User: The target is a DUF7417 domain-containing protein: MTDSIEADEAPPKRHMTTLEACLICEGEKEADEATVLEAWAYLIRTGVVWSLQGFYGRTAADLIEGGTISRDGKVLV
The starting nanobody is: QVQLVESGGGLVQPGGSLRLSCVDSRSSGIIIASNWYRQAPGKERELVAALYFSGRTNYADSVKGRFTISRDNAKNTVYLQMRDLKPEDTAVYYCNLRRAQLSSDGPWGQGTQVTVSS

Structure prediction before any mutation:
Amino acid sequence: MTDSIEADEAPPKRHMTTLEACLICEGEKEADEATVLEAWAYLIRTGVVWSLQGFYGRTAADLIEGGTISRDGKVLV
Amino acid sequence: QVQLVESGGGLVQPGGSLRLSCVDSRSSGIIIASNWYRQAPGKERELVAALYFSGRTNYADSVKGRFTISRDNAKNTVYLQMRDLKPEDTAVYYCNLRRAQLSSDGPWGQGTQVTVSS
């Protein structure tokens, strides 16, 4: 858990925003392993992951194919 | 600075065995998939085996039952155990890691040559 520079980054992980999830997935915001997986799960669950830059879709596909995150965005590990 | 070092290749007779190793000197981030690819001369690089963060594996049909991918987290090393090798397995073998953060092409090493004499 790092200190937030942005005011809206205090909420619990289950209420993650799209912006926060993208920053975590891109490595712009430090996060522990569980939080990184929840950020991906959030983007998958909302469907946003398929509308972003190509690496998002490729990574999401690997997470789903590999059984790490379900197609409906549940962390399985 | 991203360095993957493949090793363990060599010349082997049909029916023989080799174990390839892939050491990753970088220690950042979650690795969601560890992959072995191979490329024979004049052919496209093909996926041979994948080991996912969940522990699930996936293998090319041509190697199922003969190849086993594994990981030793203490050594930060991914292995490909190859058994019952055939001339068709002759190729340069590459390992590749997909990370959960920052989508670069991922690191590629120089590969390790496997030659199965016929």
Where do they meet?

Expert: At a mostly helical site, including target Ile24 to Trp40 and Gln53 to Thr68. All structures and outcomes here are computed predictions, with no binding measured. Numbering is sequential along each chain, not an antibody scheme. Substitutions are always in the nanobody, and the partners they touch are the target's.

User: What do p.Phe53Leu and p.Asn58Lys do?

Expert: In CDR2, Phe53 rests against target Glu33 and Val77, while Asn58 grazes Glu65. Predicted affinity rises, making this mutant the running best. Leu53 meets Leu37, and Lys58 forms a salt bridge with Glu65. Charge pairing plausibly helps, though neither substitution is isolated.

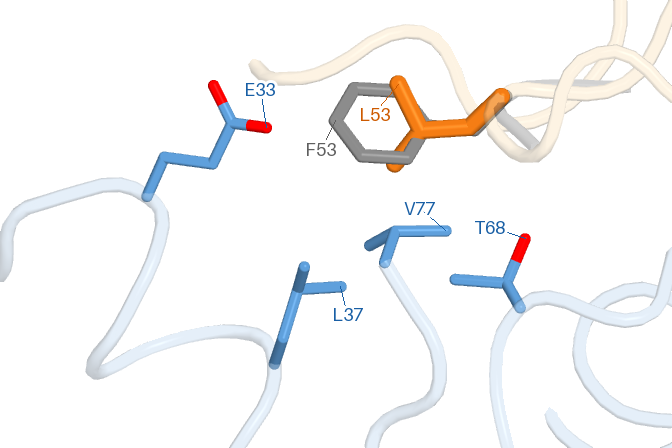
Substitution p.Phe53Leu, old side chain gray and new orange, with target Glu33, Leu37 and Val77 in blue. The close-ups each come from a single predicted structure, whose polar contacts are dashed; the text goes by what most predictions agree on, which may be fewer bonds.

User: How about p.Ile30Leu with p.Gln101Thr?

Expert: Ile30 in CDR1 touches target Glu33 and Val36. Gln101 in CDR3 hydrogen-bonds to the Ile24 backbone and touches Cys25 and Val36. The prediction hardly changes, so the running best stays. Leu30 trades Val36 for Leu37, and Thr101 lies against Cys25 and Gly27, perhaps offsetting the lost bond.

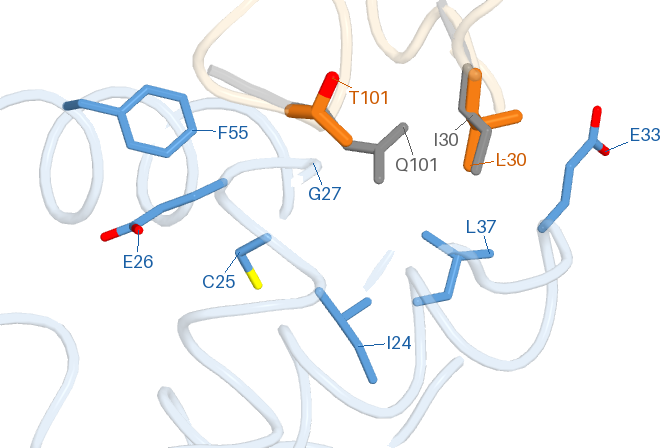
Substitutions p.Ile30Leu and p.Gln101Thr with target Cys25, Gly27, Glu33 and Leu37.

User: And p.Arg98Tyr with p.Ala100Val?

Expert: In CDR3, Arg98 forms a salt bridge with target Asp62, and Ala100's backbone hydrogen-bonds to Trp40. The modelled interaction gets much weaker. Tyr98 bonds to Thr59 and Val100 touches Trp40, but both original links vanish, as does nanobody Leu102's backbone bond to Cys25. Lost charge and added bulk may both contribute.

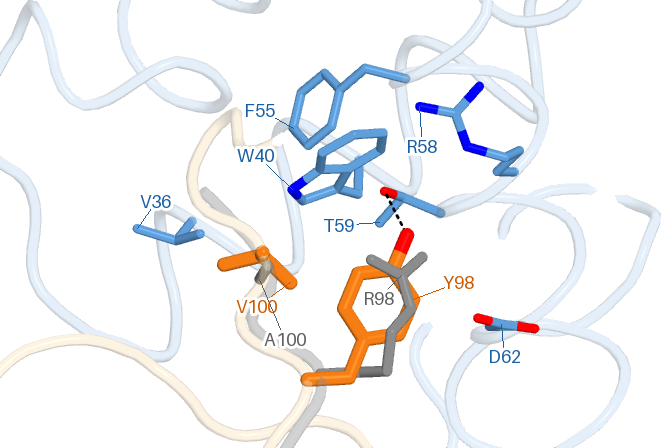
Substitutions p.Arg98Tyr and p.Ala100Val with target Trp40, Thr59 and Asp62.

User: What about p.Tyr52Ala, p.Arg56Ser and p.Leu102Trp?

Expert: Tyr52 and Arg56 cover target Gly66, with Arg56 hydrogen-bonding to the Glu65 backbone. Leu102 bonds to Cys25 and touches Glu26 and Phe55. This mutant ranks far lower. Trp102 keeps the leucine's contacts and Ala52 still meets Gly66, but Ser56 loses its bond, suggesting that trimming CDR2 is costly.

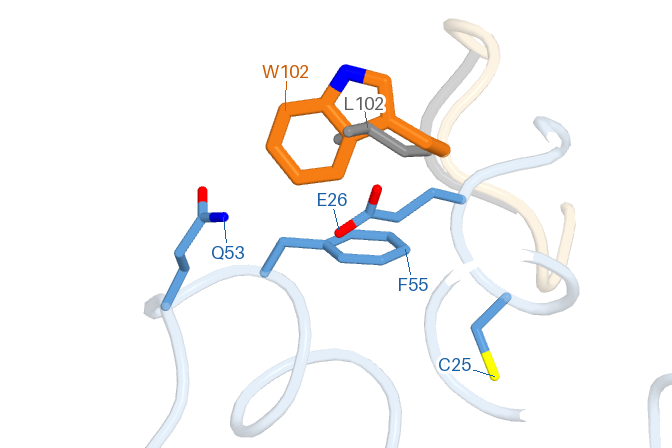
Substitution p.Leu102Trp with target Cys25, Glu26 and Phe55.

User: And p.Arg56Asn plus p.Ala100Val?

Expert: Arg56 holds the target's Glu65 backbone, and Ala100 bonds to Trp40. Predicted affinity falls. Asn56 bonds to the Gly66 backbone instead. Val100 keeps the Trp40 bond, but nanobody Leu102 loses Cys25 and Glu26, possibly because branched valine displaces the loop.

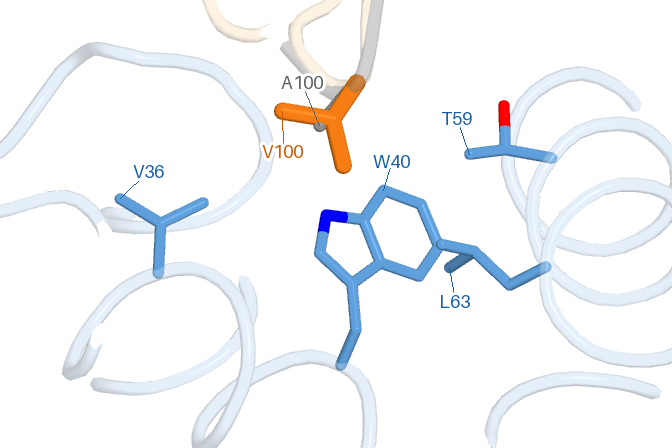
Substitution p.Ala100Val with target Val36 and Trp40.

User: What happens with p.Ala33Val and p.Leu102Arg?

Expert: Ala33 in CDR1 has no steady partner; Leu102 contacts target Cys25, Glu26 and Phe55. The pair is predicted to strengthen binding and joins the running best. Val33 reaches Asp62. Arg102 keeps the old contacts, adding a salt bridge to Glu26 and a hydrogen bond to Gln53. Arginine seems suited to this acidic edge, although valine may share the credit.

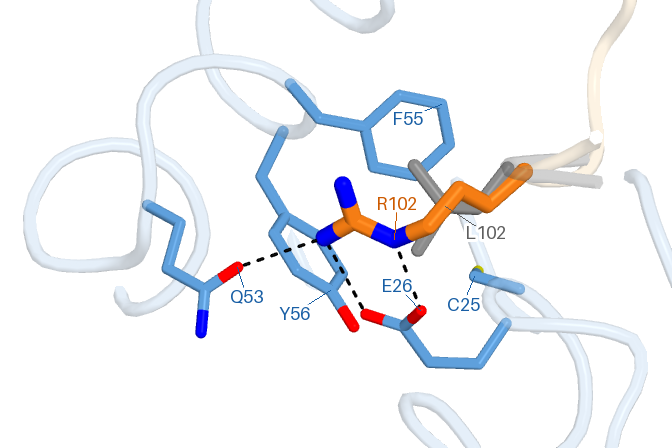
Substitution p.Leu102Arg with target Glu26, Gln53 and Phe55.

User: How do p.Ile30Asn, p.Tyr52Lys and p.Ala100Val fare?

Expert: Ile30 touches target Glu33 and Val36, Tyr52 covers Gly66, and Ala100 bonds to Trp40. The mutant comes out far behind in the prediction. It cannot be placed reliably, so contacts offer no explanation.

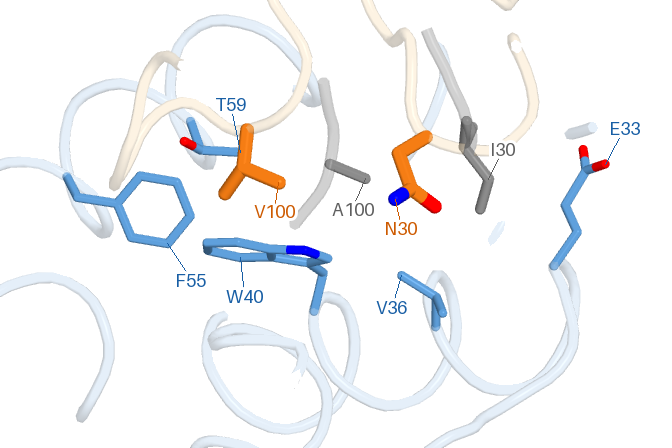
Substitutions p.Ile30Asn and p.Ala100Val overlaid on the earlier pose, with target Glu33, Val36 and Trp40.

User: And p.Ser54Asn with p.Arg56Val?

Expert: Ser54 bonds to the target's Gly66 backbone and touches Gly67; Arg56 bonds to the Glu65 backbone. Predicted affinity falls sharply. Asn54 keeps its bond, whereas Val56 only brushes Gly66. Valine's short side chain cannot hydrogen-bond, a likely cause.

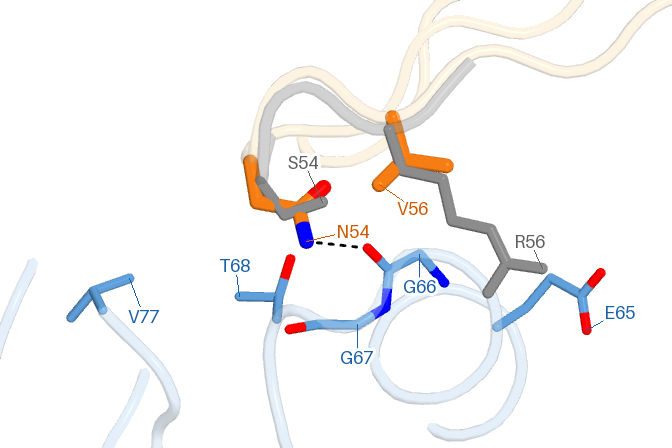
Substitutions p.Ser54Asn and p.Arg56Val with target Glu65, Gly66 and Gly67.

User: What of p.Ser54Ala with p.Gln101Thr?

Expert: The original residues hydrogen-bond to the target backbone at Gly66 and Ile24, respectively. This mutant ranks about level, leaving the running best unchanged. Ala54 touches Gly67, and Thr101 touches Cys25 and Gly27. Both bonds disappear, so neither seems essential.

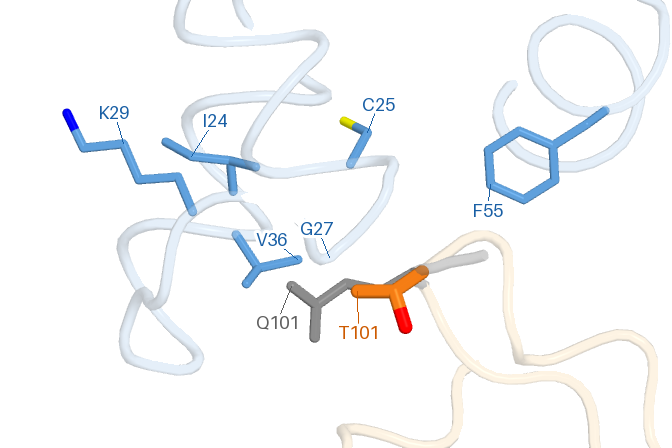
Substitution p.Gln101Thr with target Ile24, Cys25 and Gly27.

User: And p.Ile30Leu, p.Ile31Val and p.Ser54Ala together?

Expert: Ile30 meets target Glu33 and Val36, Ile31 has no steady partner, and Ser54 contacts Gly66 and Gly67. The modelled interaction gets stronger, and all three enter the running best. Leu30 lies against Glu33 and Leu37, Val31 still lacks a partner, and Ala54 only skims the surface. Nanobody Gln101 gains Gly27. These contacts do not clearly explain the improvement.

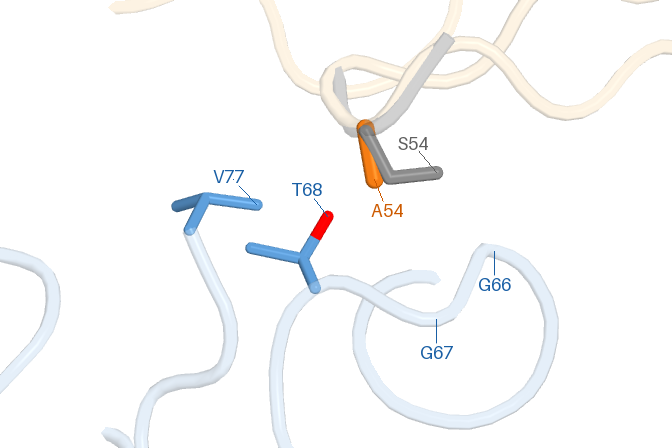
Substitution p.Ser54Ala with target Gly66, Gly67, Thr68 and Val77.

User: What do p.Gln101Pro and p.Arg102Lys do?

Expert: Gln101 contacts target Ile24, Cys25, Gly27 and Val36; Arg102 contacts Cys25, Glu26, Gln53 and Phe55. The pair is predicted to weaken binding greatly. Pro101 retains only Val36, and Lys102, though positive, loses the Glu26 salt bridge and Gln53 bond. Proline may constrain the loop, and lysine lacks arginine's broad hydrogen-bonding tip.

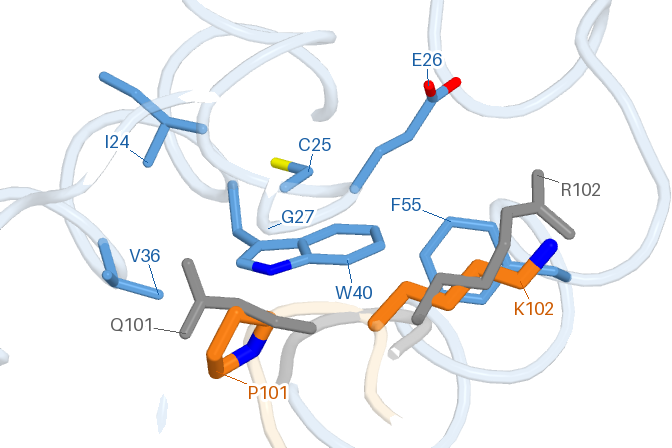
Substitutions p.Gln101Pro and p.Arg102Lys with target Cys25, Glu26 and Val36.

User: And p.Gln101Asp with p.Arg102Thr?

Expert: Gln101 and Arg102 again start out gripping target Ile24 to Gly27. The mutant ranks much lower. Asp101 makes a backbone bond with Gly27, while Thr102 keeps only its Cys25 backbone bond. Removing positive charge and adding negative charge near Glu26 is probably unfavorable.

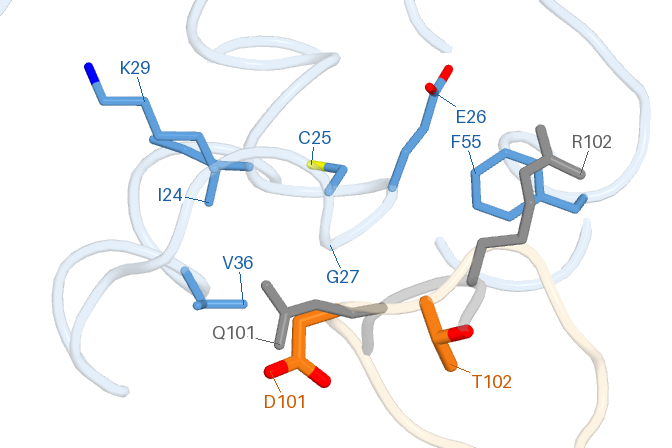
Substitutions p.Gln101Asp and p.Arg102Thr with target Cys25, Glu26 and Gly27.

User: How about p.Ile32Leu and p.Ser103Arg?

Expert: Ile32 in CDR1 sits against target Leu63, and Ser103 in CDR3 grazes Glu26. Predicted affinity falls. Yet Leu32 keeps Leu63, and Arg103 adds a backbone bond with Glu26 and a salt bridge with Glu28. The contacts leave this loss unexplained.

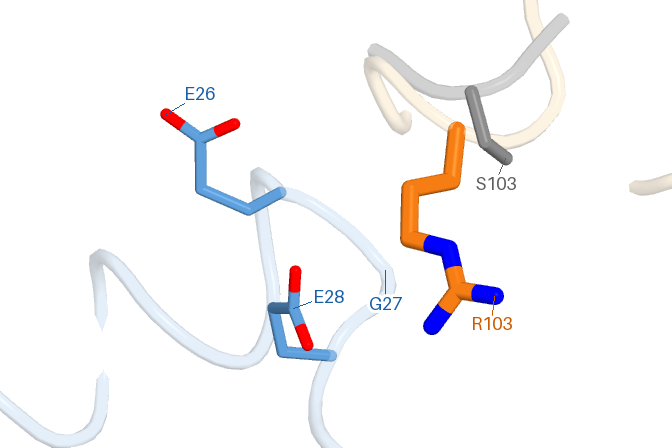
Substitution p.Ser103Arg with target Glu26, Gly27 and Glu28.

User: What about p.Tyr52His with p.Arg99Asp?

Expert: Tyr52 covers target Glu65 and Gly66, while Arg99 in CDR3 just reaches Thr59. The modelled interaction gets far weaker. His52 keeps only Gly66, Asp99 brushes Phe55, and nanobody Arg102 loses its hold on Cys25 and Glu26. The charge reversal may unsettle CDR3.

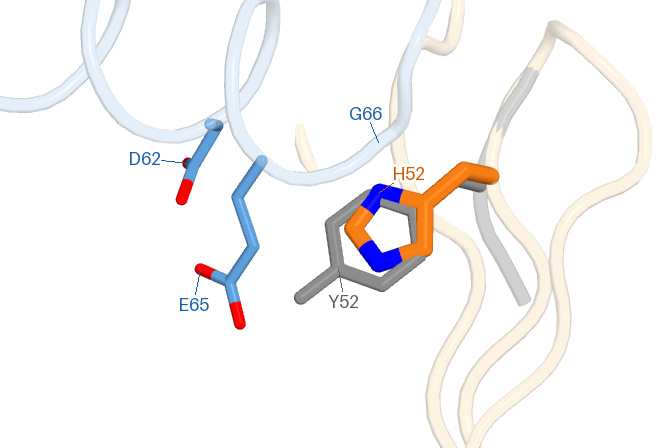
Substitution p.Tyr52His with target Asp62, Glu65 and Gly66.

User: And p.Ile32Pro with p.Gln101Asn?

Expert: Ile32 touches target Leu63, and Gln101 bonds to the Ile24 backbone. This pair comes out far behind in the prediction. The nanobody shifts: Pro32 meets Trp40 and Thr59, Asn101 merely grazes Gln53, and nanobody Arg56 loses its Glu65 bond. Proline may reshape CDR1, though the shorter asparagine could also matter.

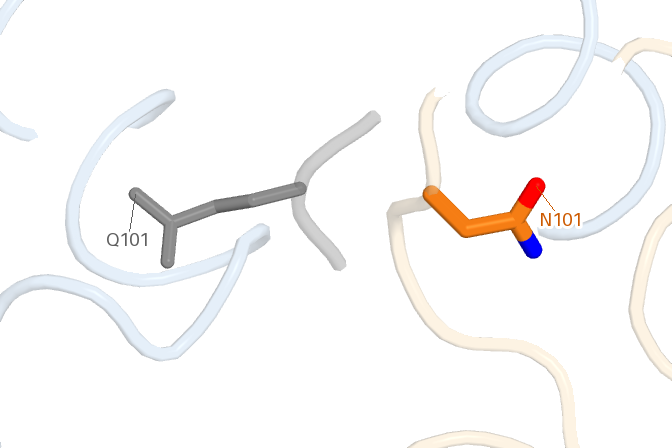
Substitution p.Gln101Asn, with the old binder overlaid on the new pose and no target residue near enough to draw.

User: What happens with p.Val33Trp, p.Arg98Phe and p.Arg102Thr?

Expert: Val33 touches target Asp62, while Arg98 and Arg102 form salt bridges with Asp62 and Glu26, respectively. Predicted affinity falls steeply. No trustworthy pose emerges, so blaming lost charges or tryptophan's bulk is conjecture.

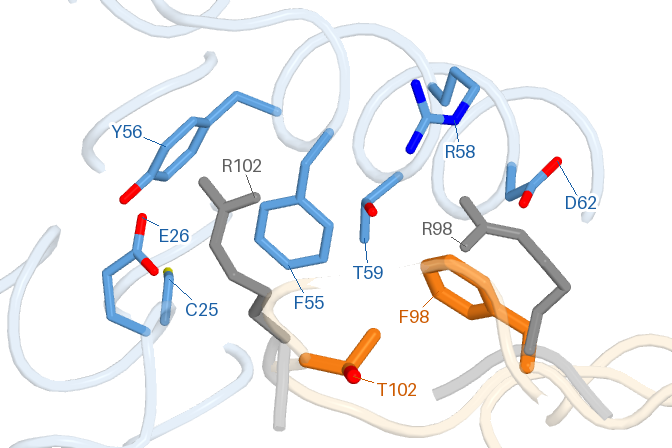
Substitutions p.Arg98Phe and p.Arg102Thr overlaid on the earlier pose, with target Glu26, Thr59 and Asp62.

User: Which design is best overall?

Expert: The one carrying p.Ile30Leu, p.Ile31Val, p.Ala33Val, p.Phe53Leu, p.Ser54Ala, p.Asn58Lys and p.Leu102Arg. It ranks far higher than the start, with a confidently predicted interface.
Its sequence is: QVQLVESGGGLVQPGGSLRLSCVDSRSSGLVIVSNWYRQAPGKERELVAALYLAGRTKYADSVKGRFTISRDNAKNTVYLQMRDLKPEDTAVYYCNLRRAQRSSDGPWGQGTQVTVSS

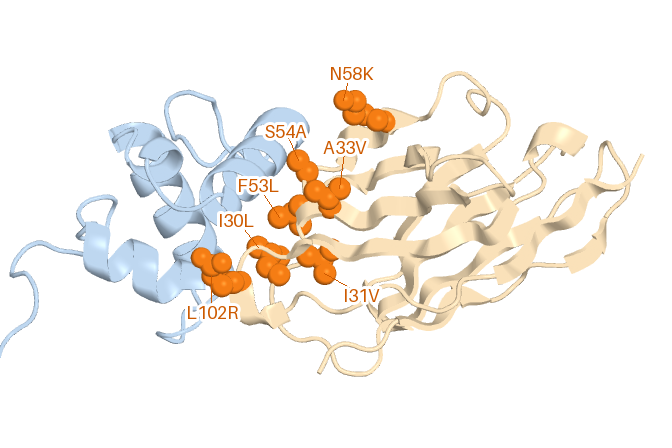
The whole complex, target pale blue and nanobody pale orange, with substituted side chains as orange spheres.

User: What does this target want from a binder?

Expert: The predictions favor positive side chains facing its acidic residues: nanobody Lys58 at target Glu65, Arg98 at Asp62, and Arg102 at Glu26. They also favor aliphatic residues at nanobody positions 30, 32 and 33, Tyr52 and Arg56 over target Glu65 and Gly66, and a small Ala100 beside target Trp40. Nanobody position 54 appears not to need its hydrogen bond, and 101 seems to tolerate threonine.

They disfavor mutants that shorten nanobody Arg56, replace Arg98 or Arg102, or put valine at 100, proline at 32 or 101, or aspartate at 99 or 101. An extra salt bridge does not guarantee a predicted gain. Because every mutant combines substitutions, these preferences for individual positions remain inferences.